How does a small protein grip a helix whose greasy side chains are interspersed with charged ones? That is the problem at this site on an N-deoxyribosyltransferase from an unclassified Caudoviricetes virus, where valine and leucine sit among aspartates and arginines.

The target sequence: MKIYISGKIAGDPDYKGKFARAAAQLERLGATVINPATAPEGLAKLDYMRICFAEMEAVDYVVFLPDWAESAGAKLERAWCDYVGVPTADWDAFRVDMLLRKSHGCTFRELLALEHPNAVDETCIGGCFGCPNTYGYEPKNKPCPHEHVHQREVKEVLCAACWDRIVPGSEALHNE

The starting design, a 64-residue minibinder: GFPPEDLDEVVEAFIAYNRRQLRRGRPPAKEAVVVVSARGRRFRASPEDQQELYPLAADRLERQ

The two are predicted to dock like this:
Amino acid sequence: MKIYISGKIAGDPDYKGKFARAAAQLERLGATVINPATAPEGLAKLDYMRICFAEMEAVDYVVFLPDWAESAGAKLERAWCDYVGVPTADWDAFRVDMLLRKSHGCTFRELLALEHPNAVDETCIGGCFGCPNTYGYEPKNKPCPHEHVHQREVKEVLCAACWDRIVPGSEALHNE
Amino acid sequence: GFPPEDLDEVVEAFIAYNRRQLRRGRPPAKEAVVVVSARGRRFRASPEDQQELYPLAADRLERQ
């Protein structure tokens, strides 16, 4: 899962520390993080924005720090993400979701929805793009048990059931 | 906000609510939600209340 961090830089004397701490927390949760606070100093504002938009196109999420609304750049990044369909999340809500996934049993579909939200797509067979092994959730050396199924309606049911299996080692206690 | 004596109970109810939403797929929510504690008490959390509850919920989950 790839994440870009957006938040206030201008006017925050500790912005490098703030972004580094946020990046470290997301990395502990298994994310690959693009931290814009590590960009070289001395570039023009337009150059930073060009770089940041390119980075945001490459990630699964743009996560907004709590102070994002105090930053003209972060507000522009959020509006752009909302317009073009890059998934966005607020910092503390995103942390809650990731921590719950780590501590609770989940299906492959639920894991995909968290890590790759644009891959959850009702137009795809099974409601998700690819298969669990596409994302490294299962070994790629197992053939798909449904590869010989040609009837679309049958394959849709079988692939949906495949995505709705519990991720091994993620089983919660029976406390519903 | 919430009375300080209720805060632990509200945070646990909010965690349970969020756990349930993950299983069902999270809808975009900009509305007040009702969360229910283990004792059955009901709490109404406005969008503003939720913004205050999320960091408390995250911190509690990290300590577990």

Every structure and binding outcome here is a computed prediction, with no measurement behind it.

At the start, the binder's first helix lays N18, R19 and L22 against the target stretch from V96 to H104. Its second helix brings Y54, P55, A58 and L61 against the target stretch from D92 to L100. Binder R26 forms a salt bridge with target D97, while binder D59 and E62 pair with target R95. All mutations are in the binder.

## Positions 58 and 61

After A to V at position 58 and L to I at position 61, predicted binding is sharply reduced. V58 keeps alanine's contact with target R95 and adds L99, but I61 loses target V96, and binder D59 loses its salt bridge. Both new side chains branch close to the backbone, which may fit this helix poorly. The starting design stays.

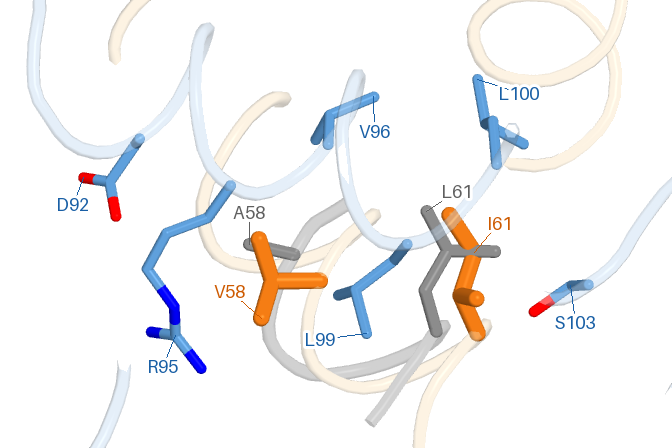
L to I at position 61 and A to V at position 58 near target R95, V96, L99 and L100, with old side chains gray, new ones orange and target residues blue. Dashes in these pictures mark polar contacts in a single prediction; some don't hold up in repeat predictions, and the text doesn't count them.

## Positions 23 and 26

Following R to Y at position 23 and R to K at position 26, the binder is predicted to bind about as strongly as before. It settles differently, with Y23 resting on target H104, which arginine only grazed, and K26 giving up the salt bridge to target D97. Gain and loss may cancel, and neither mutation is kept.

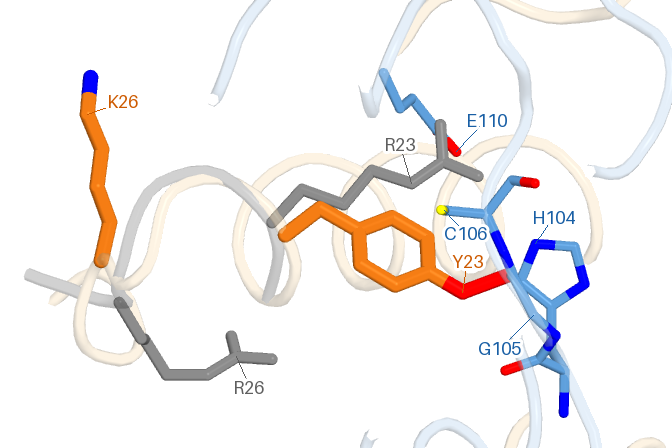
R to Y at position 23 and R to K at position 26 near target H104 and E110, with the old binder overlaid on the new pose.

## Positions 16 and 34

For A to S at position 16 and V to T at position 34, the computed effect is roughly neutral. These positions, in the first helix and a strand, make no lasting target contact before or after, so the new hydroxyls have little to offer the interface. Both are dropped.

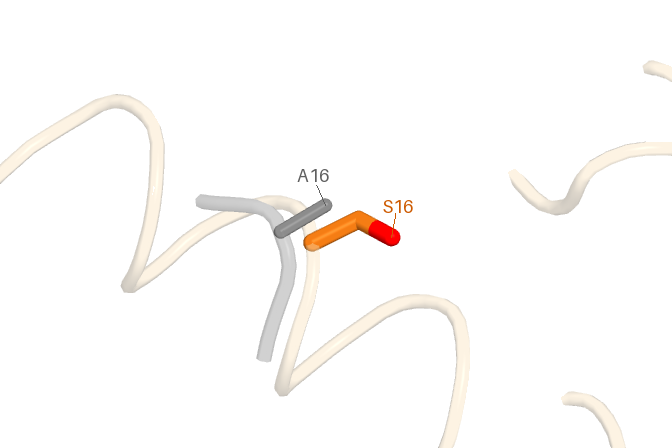
A to S at position 16, with no target residue close enough to draw.

## Positions 51 and 59

If Q to Y at position 51 and D to S at position 59 go ahead, the running best is expected to be roughly matched. Position 51 swaps a faint contact with target D90 for one with P66. S59 abandons the salt bridge to target R95, which suggests that this bridge is dispensable. The starting design remains.

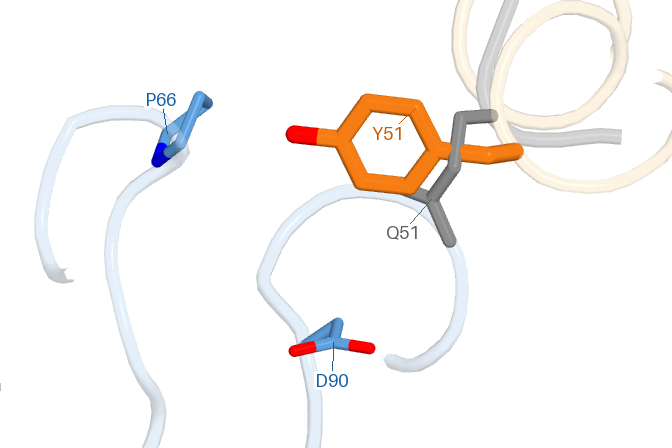
Q to Y at position 51, near target P66 and D90.

## Positions 50 and 55

The predicted effect of Q to L at position 50 and P to A at position 55 is an improvement. Position 50 stays off the target, and A55 touches target D92 more lightly than proline did, but the binder repositions and brings its loop residue P28 onto target A93. Removing a proline may relax the second helix, though the mutations' contributions can't be separated. This variant becomes the running best.

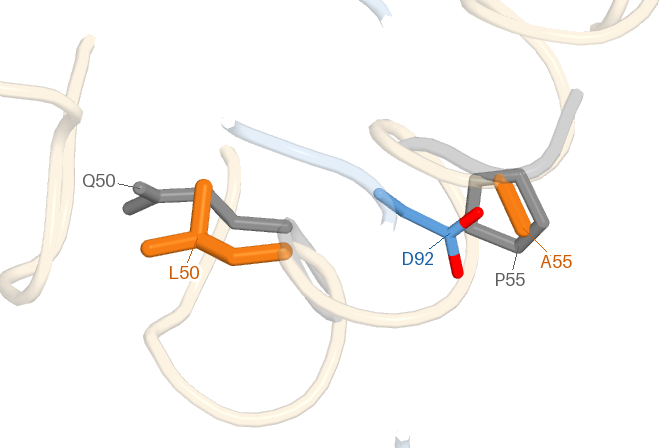
P to A at position 55 and Q to L at position 50, with target D92 and the old binder overlaid on the new pose.

## Positions 21 and 54

Here's what Q to R at position 21 and Y to F at position 54 do: they raise predicted affinity. Where glutamine had no regular partner, R21 forms a salt bridge with target D97. F54 covers target D92, A93 and V96, just as tyrosine did. Binder L22 and A55 settle against target D97 and D92 respectively, while binder R19 leaves target H104. The new charge pair is a plausible cause, and both mutations are carried forward.

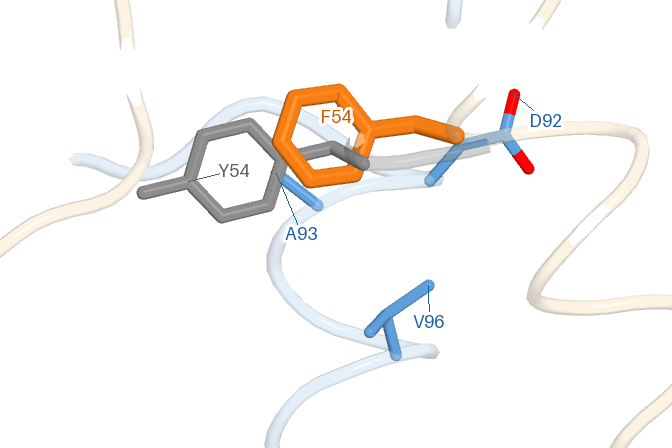
Y to F at position 54, beside target D92, A93 and V96.

## Positions 24 and 55

Modelled binding after R to K at position 24 and A to D at position 55 is reduced. K24 merely brushes target R109. D55 loosens alanine's contact with target D92, plausibly because the carboxylates repel, and binder N18 and L61 both lose target V96. The running best stands.

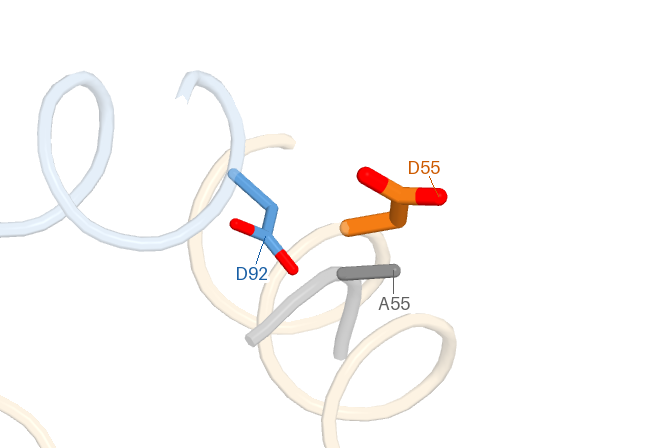
A to D at position 55, beside target D92.

## Positions 19 and 54

Following R to L at position 19 and F to Y at position 54, predicted binding is about as strong as before. L19 keeps target L100 and adds H104, whose backbone gains a hydrogen bond from binder R23, while binder A55 slips off target D92. Y54 makes the same contacts as phenylalanine, so either ring seems acceptable. Neither mutation is adopted.

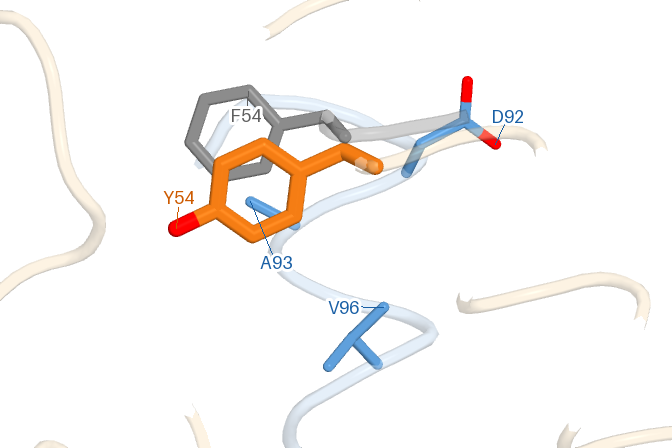
F to Y at position 54, beside target D92, A93 and V96.

## Positions 21 and 61

For R to Y at position 21 and L to Q at position 61, the computed effect is strongly unfavorable. The variant can't be placed reliably on the target, so its contacts are unknown. Tyrosine lacks the charge that paired with target D97, and glutamine puts a polar amide where leucine met target V96, L99 and L100. Either could hurt, and both are discarded.

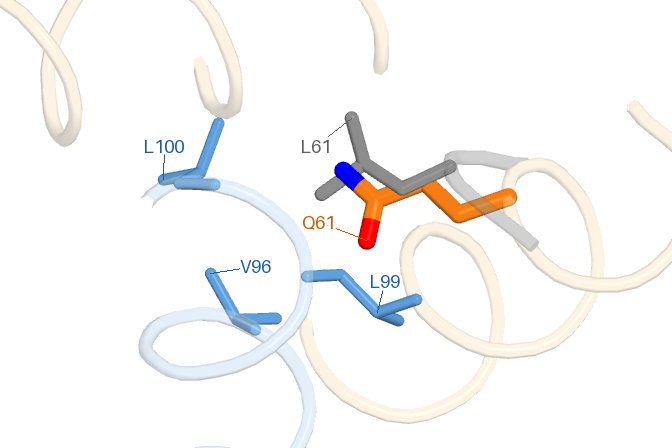
L to Q at position 61 near target V96, L99 and L100, with the variant overlaid on the earlier pose.

## Positions 54 and 55

If F to V at position 54 and A to N at position 55 go ahead, the running best is expected to remain much the better binder. No trustworthy binding arrangement emerges. Valine is probably too short to replace a ring spanning target D92, A93 and V96, and asparagine may crowd D92. The pair is dropped.

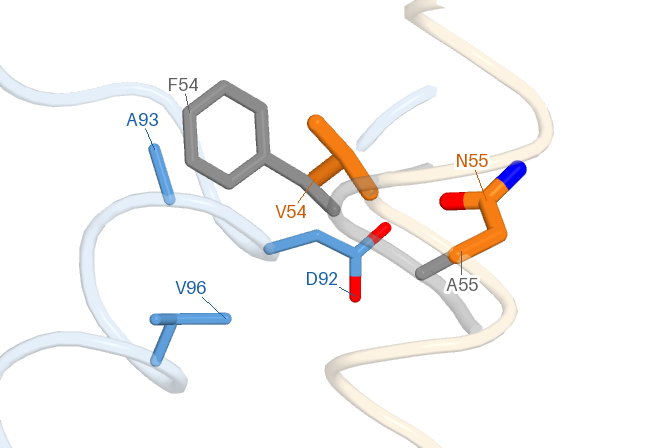
F to V at position 54 and A to N at position 55 near target D92, A93 and V96, with the variant overlaid on the earlier pose.

## Positions 28 and 58

The predicted effect of P to N at position 28 and A to H at position 58 is a large reduction. The variant's placement is uncertain, leaving only the old contacts as clues. Asparagine removes the rigid ring that rested on target A93, and histidine may be too bulky for alanine's spot against target R95. Neither is kept.

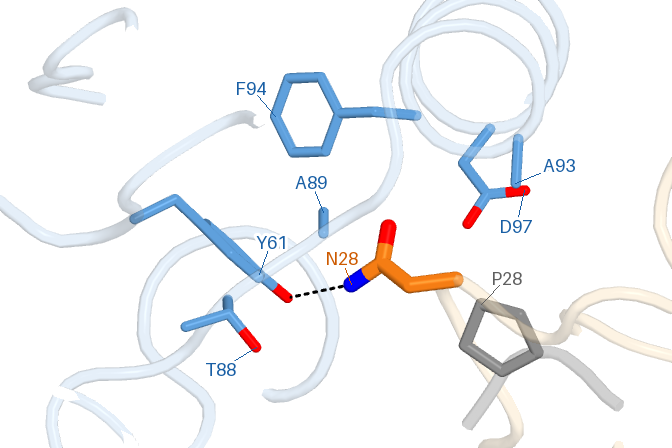
P to N at position 28, near target A93, F94 and D97.

## Positions 23 and 54

Here's what R to L at position 23 and F to I at position 54 do: they lower predicted affinity sharply. Again there is no dependable model of the complex. Leucine removes the positive charge beside target E110, while isoleucine, like valine, lacks a flat ring to lay across target D92, A93 and V96. The running best is unchanged.

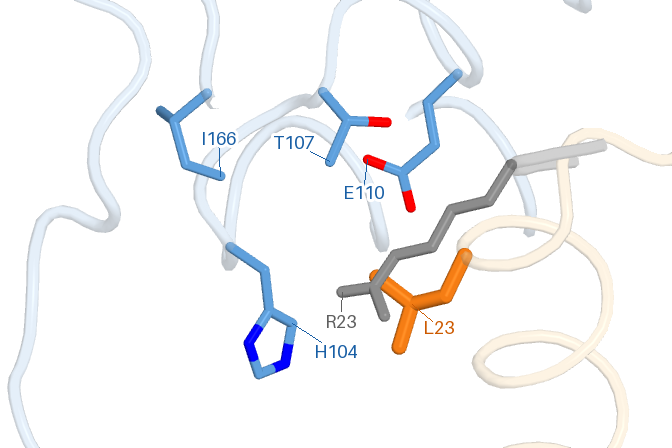
R to L at position 23, near target H104, T107, E110 and I166.

## Positions 15 and 23

After I to A at position 15 and R to Q at position 23, computed binding is greatly reduced. Position 15 only skims target L100 before and after, and Q23 loosens arginine's contact with target E110. Such small shifts don't explain the drop, though I15 may help support the binder's own fold. Both mutations are left behind.

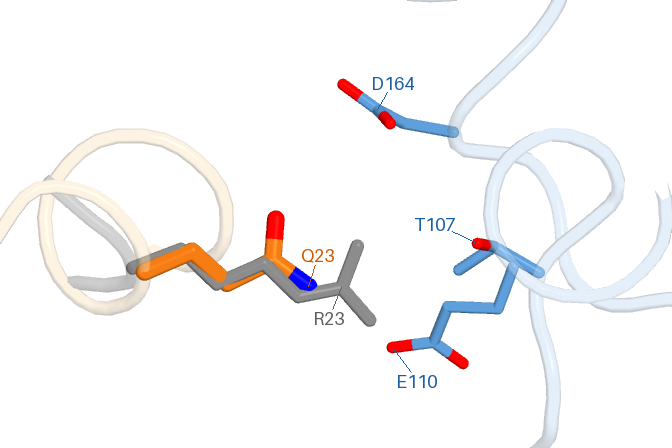
R to Q at position 23 near target T107, E110 and D164, with the old binder overlaid on the new pose.

## Positions 19 and 23

Following R to A at position 19 and R to K at position 23, the binder is expected to bind about as strongly as before. A19 still reaches target L100, suggesting that this contact doesn't need a long side chain. K23 trades arginine's firmer contact with target E110 for glancing ones with R101 and E110. The running best stays.

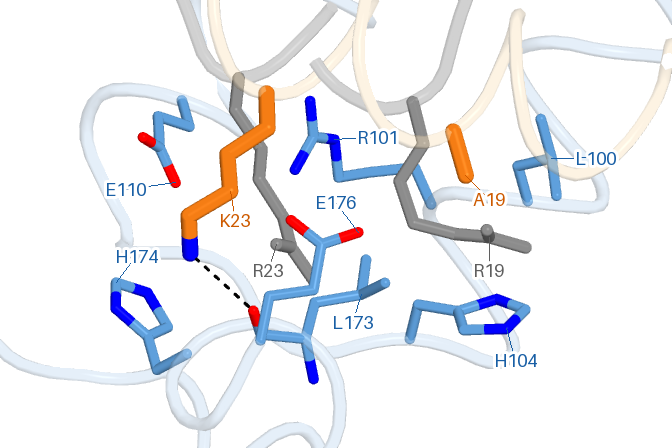
R to K at position 23 and R to A at position 19, near target L100, R101, H104 and E110.

## Positions 23 and 24

For R to N at position 23 and R to S at position 24, the predicted effect is about neutral. N23 lets go of target E110, and position 24 has no lasting contact either way. R23 thus looks replaceable, which points to the mutations at 54 and 15 as likelier causes of the earlier drops. This variant isn't adopted.

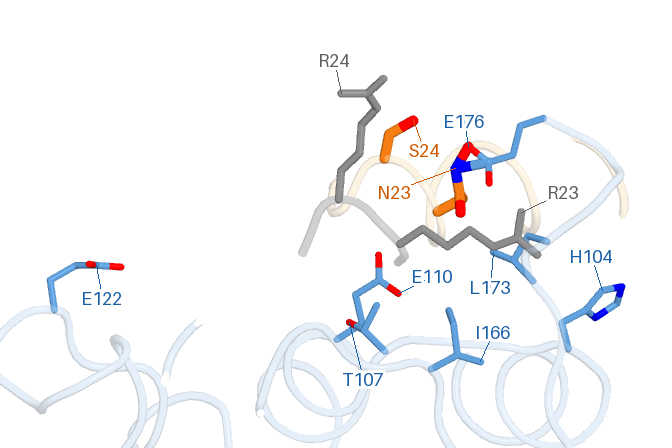
R to N at position 23 and R to S at position 24, near target H104, E110 and E122.

## Positions 22 and 54

If L to A at position 22 and F to Y at position 54 go ahead, the running best is predicted to win by a wide margin. L22 lay against target D97, L100 and R101, whereas A22 only grazes D97, R101 and E110. Binder N18 loses target V96, and binder R21 loses its salt bridge. Y54 keeps the ring's contacts and was tolerated earlier, so the missing leucine is the likelier cause. Both mutations are dropped.

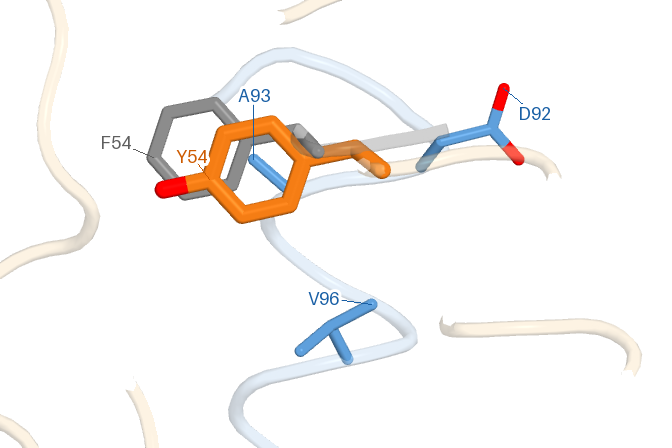
F to Y at position 54, with target D92, A93 and V96.

## Positions 55 and 61

The modelled effect of A to N at position 55 and L to M at position 61 is a reduction. N55 exchanges alanine's snug contact with target D92 for light ones with D92 and R95, while M61 retains target V96, L99 and L100. Binder R19 gains target H104, but binder E62 loses a salt bridge to target R28. Asparagine or the more flexible methionine may fit less well, and neither is kept.

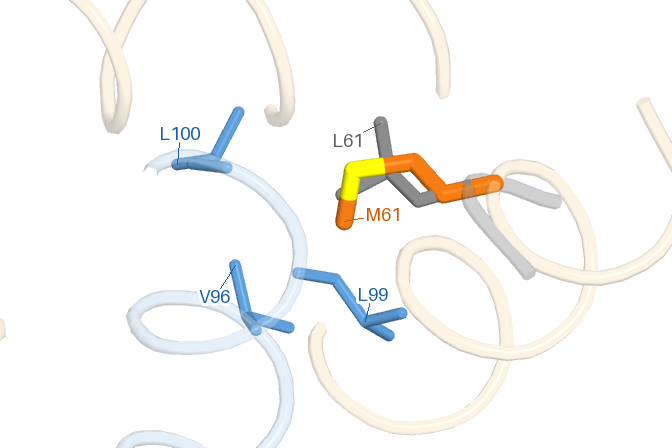
L to M at position 61 near target V96, L99 and L100, with the old binder overlaid on the new pose.

## What this target wants

The best design overall carries Q to R at position 21, Q to L at position 50, Y to F at position 54 and P to A at position 55. Its interface is modelled with confidence, and it is predicted to bind far better than the start.

The final sequence: GFPPEDLDEVVEAFIAYNRRRLRRGRPPAKEAVVVVSARGRRFRASPEDLQELFALAADRLERQ

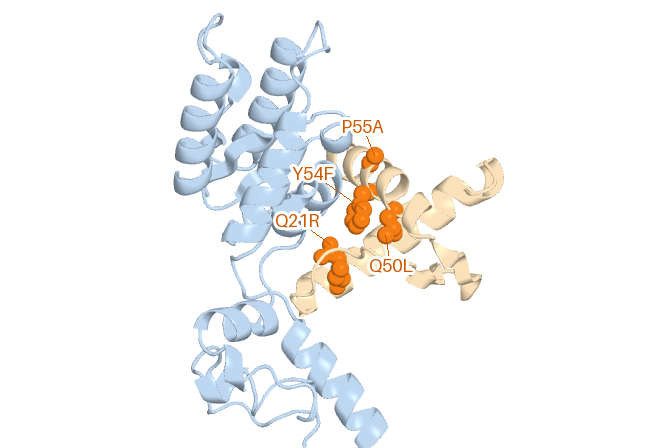
The whole final complex, with the target pale blue, the binder pale orange and side chains that differ from the start as orange spheres.

Mutations came in pairs, so these lessons are inferences. The predictions favor a hydrophobic grip on target V96, L99 and L100, carried by binder leucines at 22 and 61 and an aromatic ring, F or Y, at 54. They favor small alanines at binder positions 55 and 58, facing target D92 and R95, and keeping the binder's I15 and P28. Around that core, the preferred design pairs its R21 with target D97 and its E62 with target R28 and R95.

Binder positions 19, 23, 24 and 59 look more forgiving. The predictions argue against shrinking 15 or 22, removing the ring at 54, putting an acid or amide at 55, enlarging 58 or replacing the leucine at 61.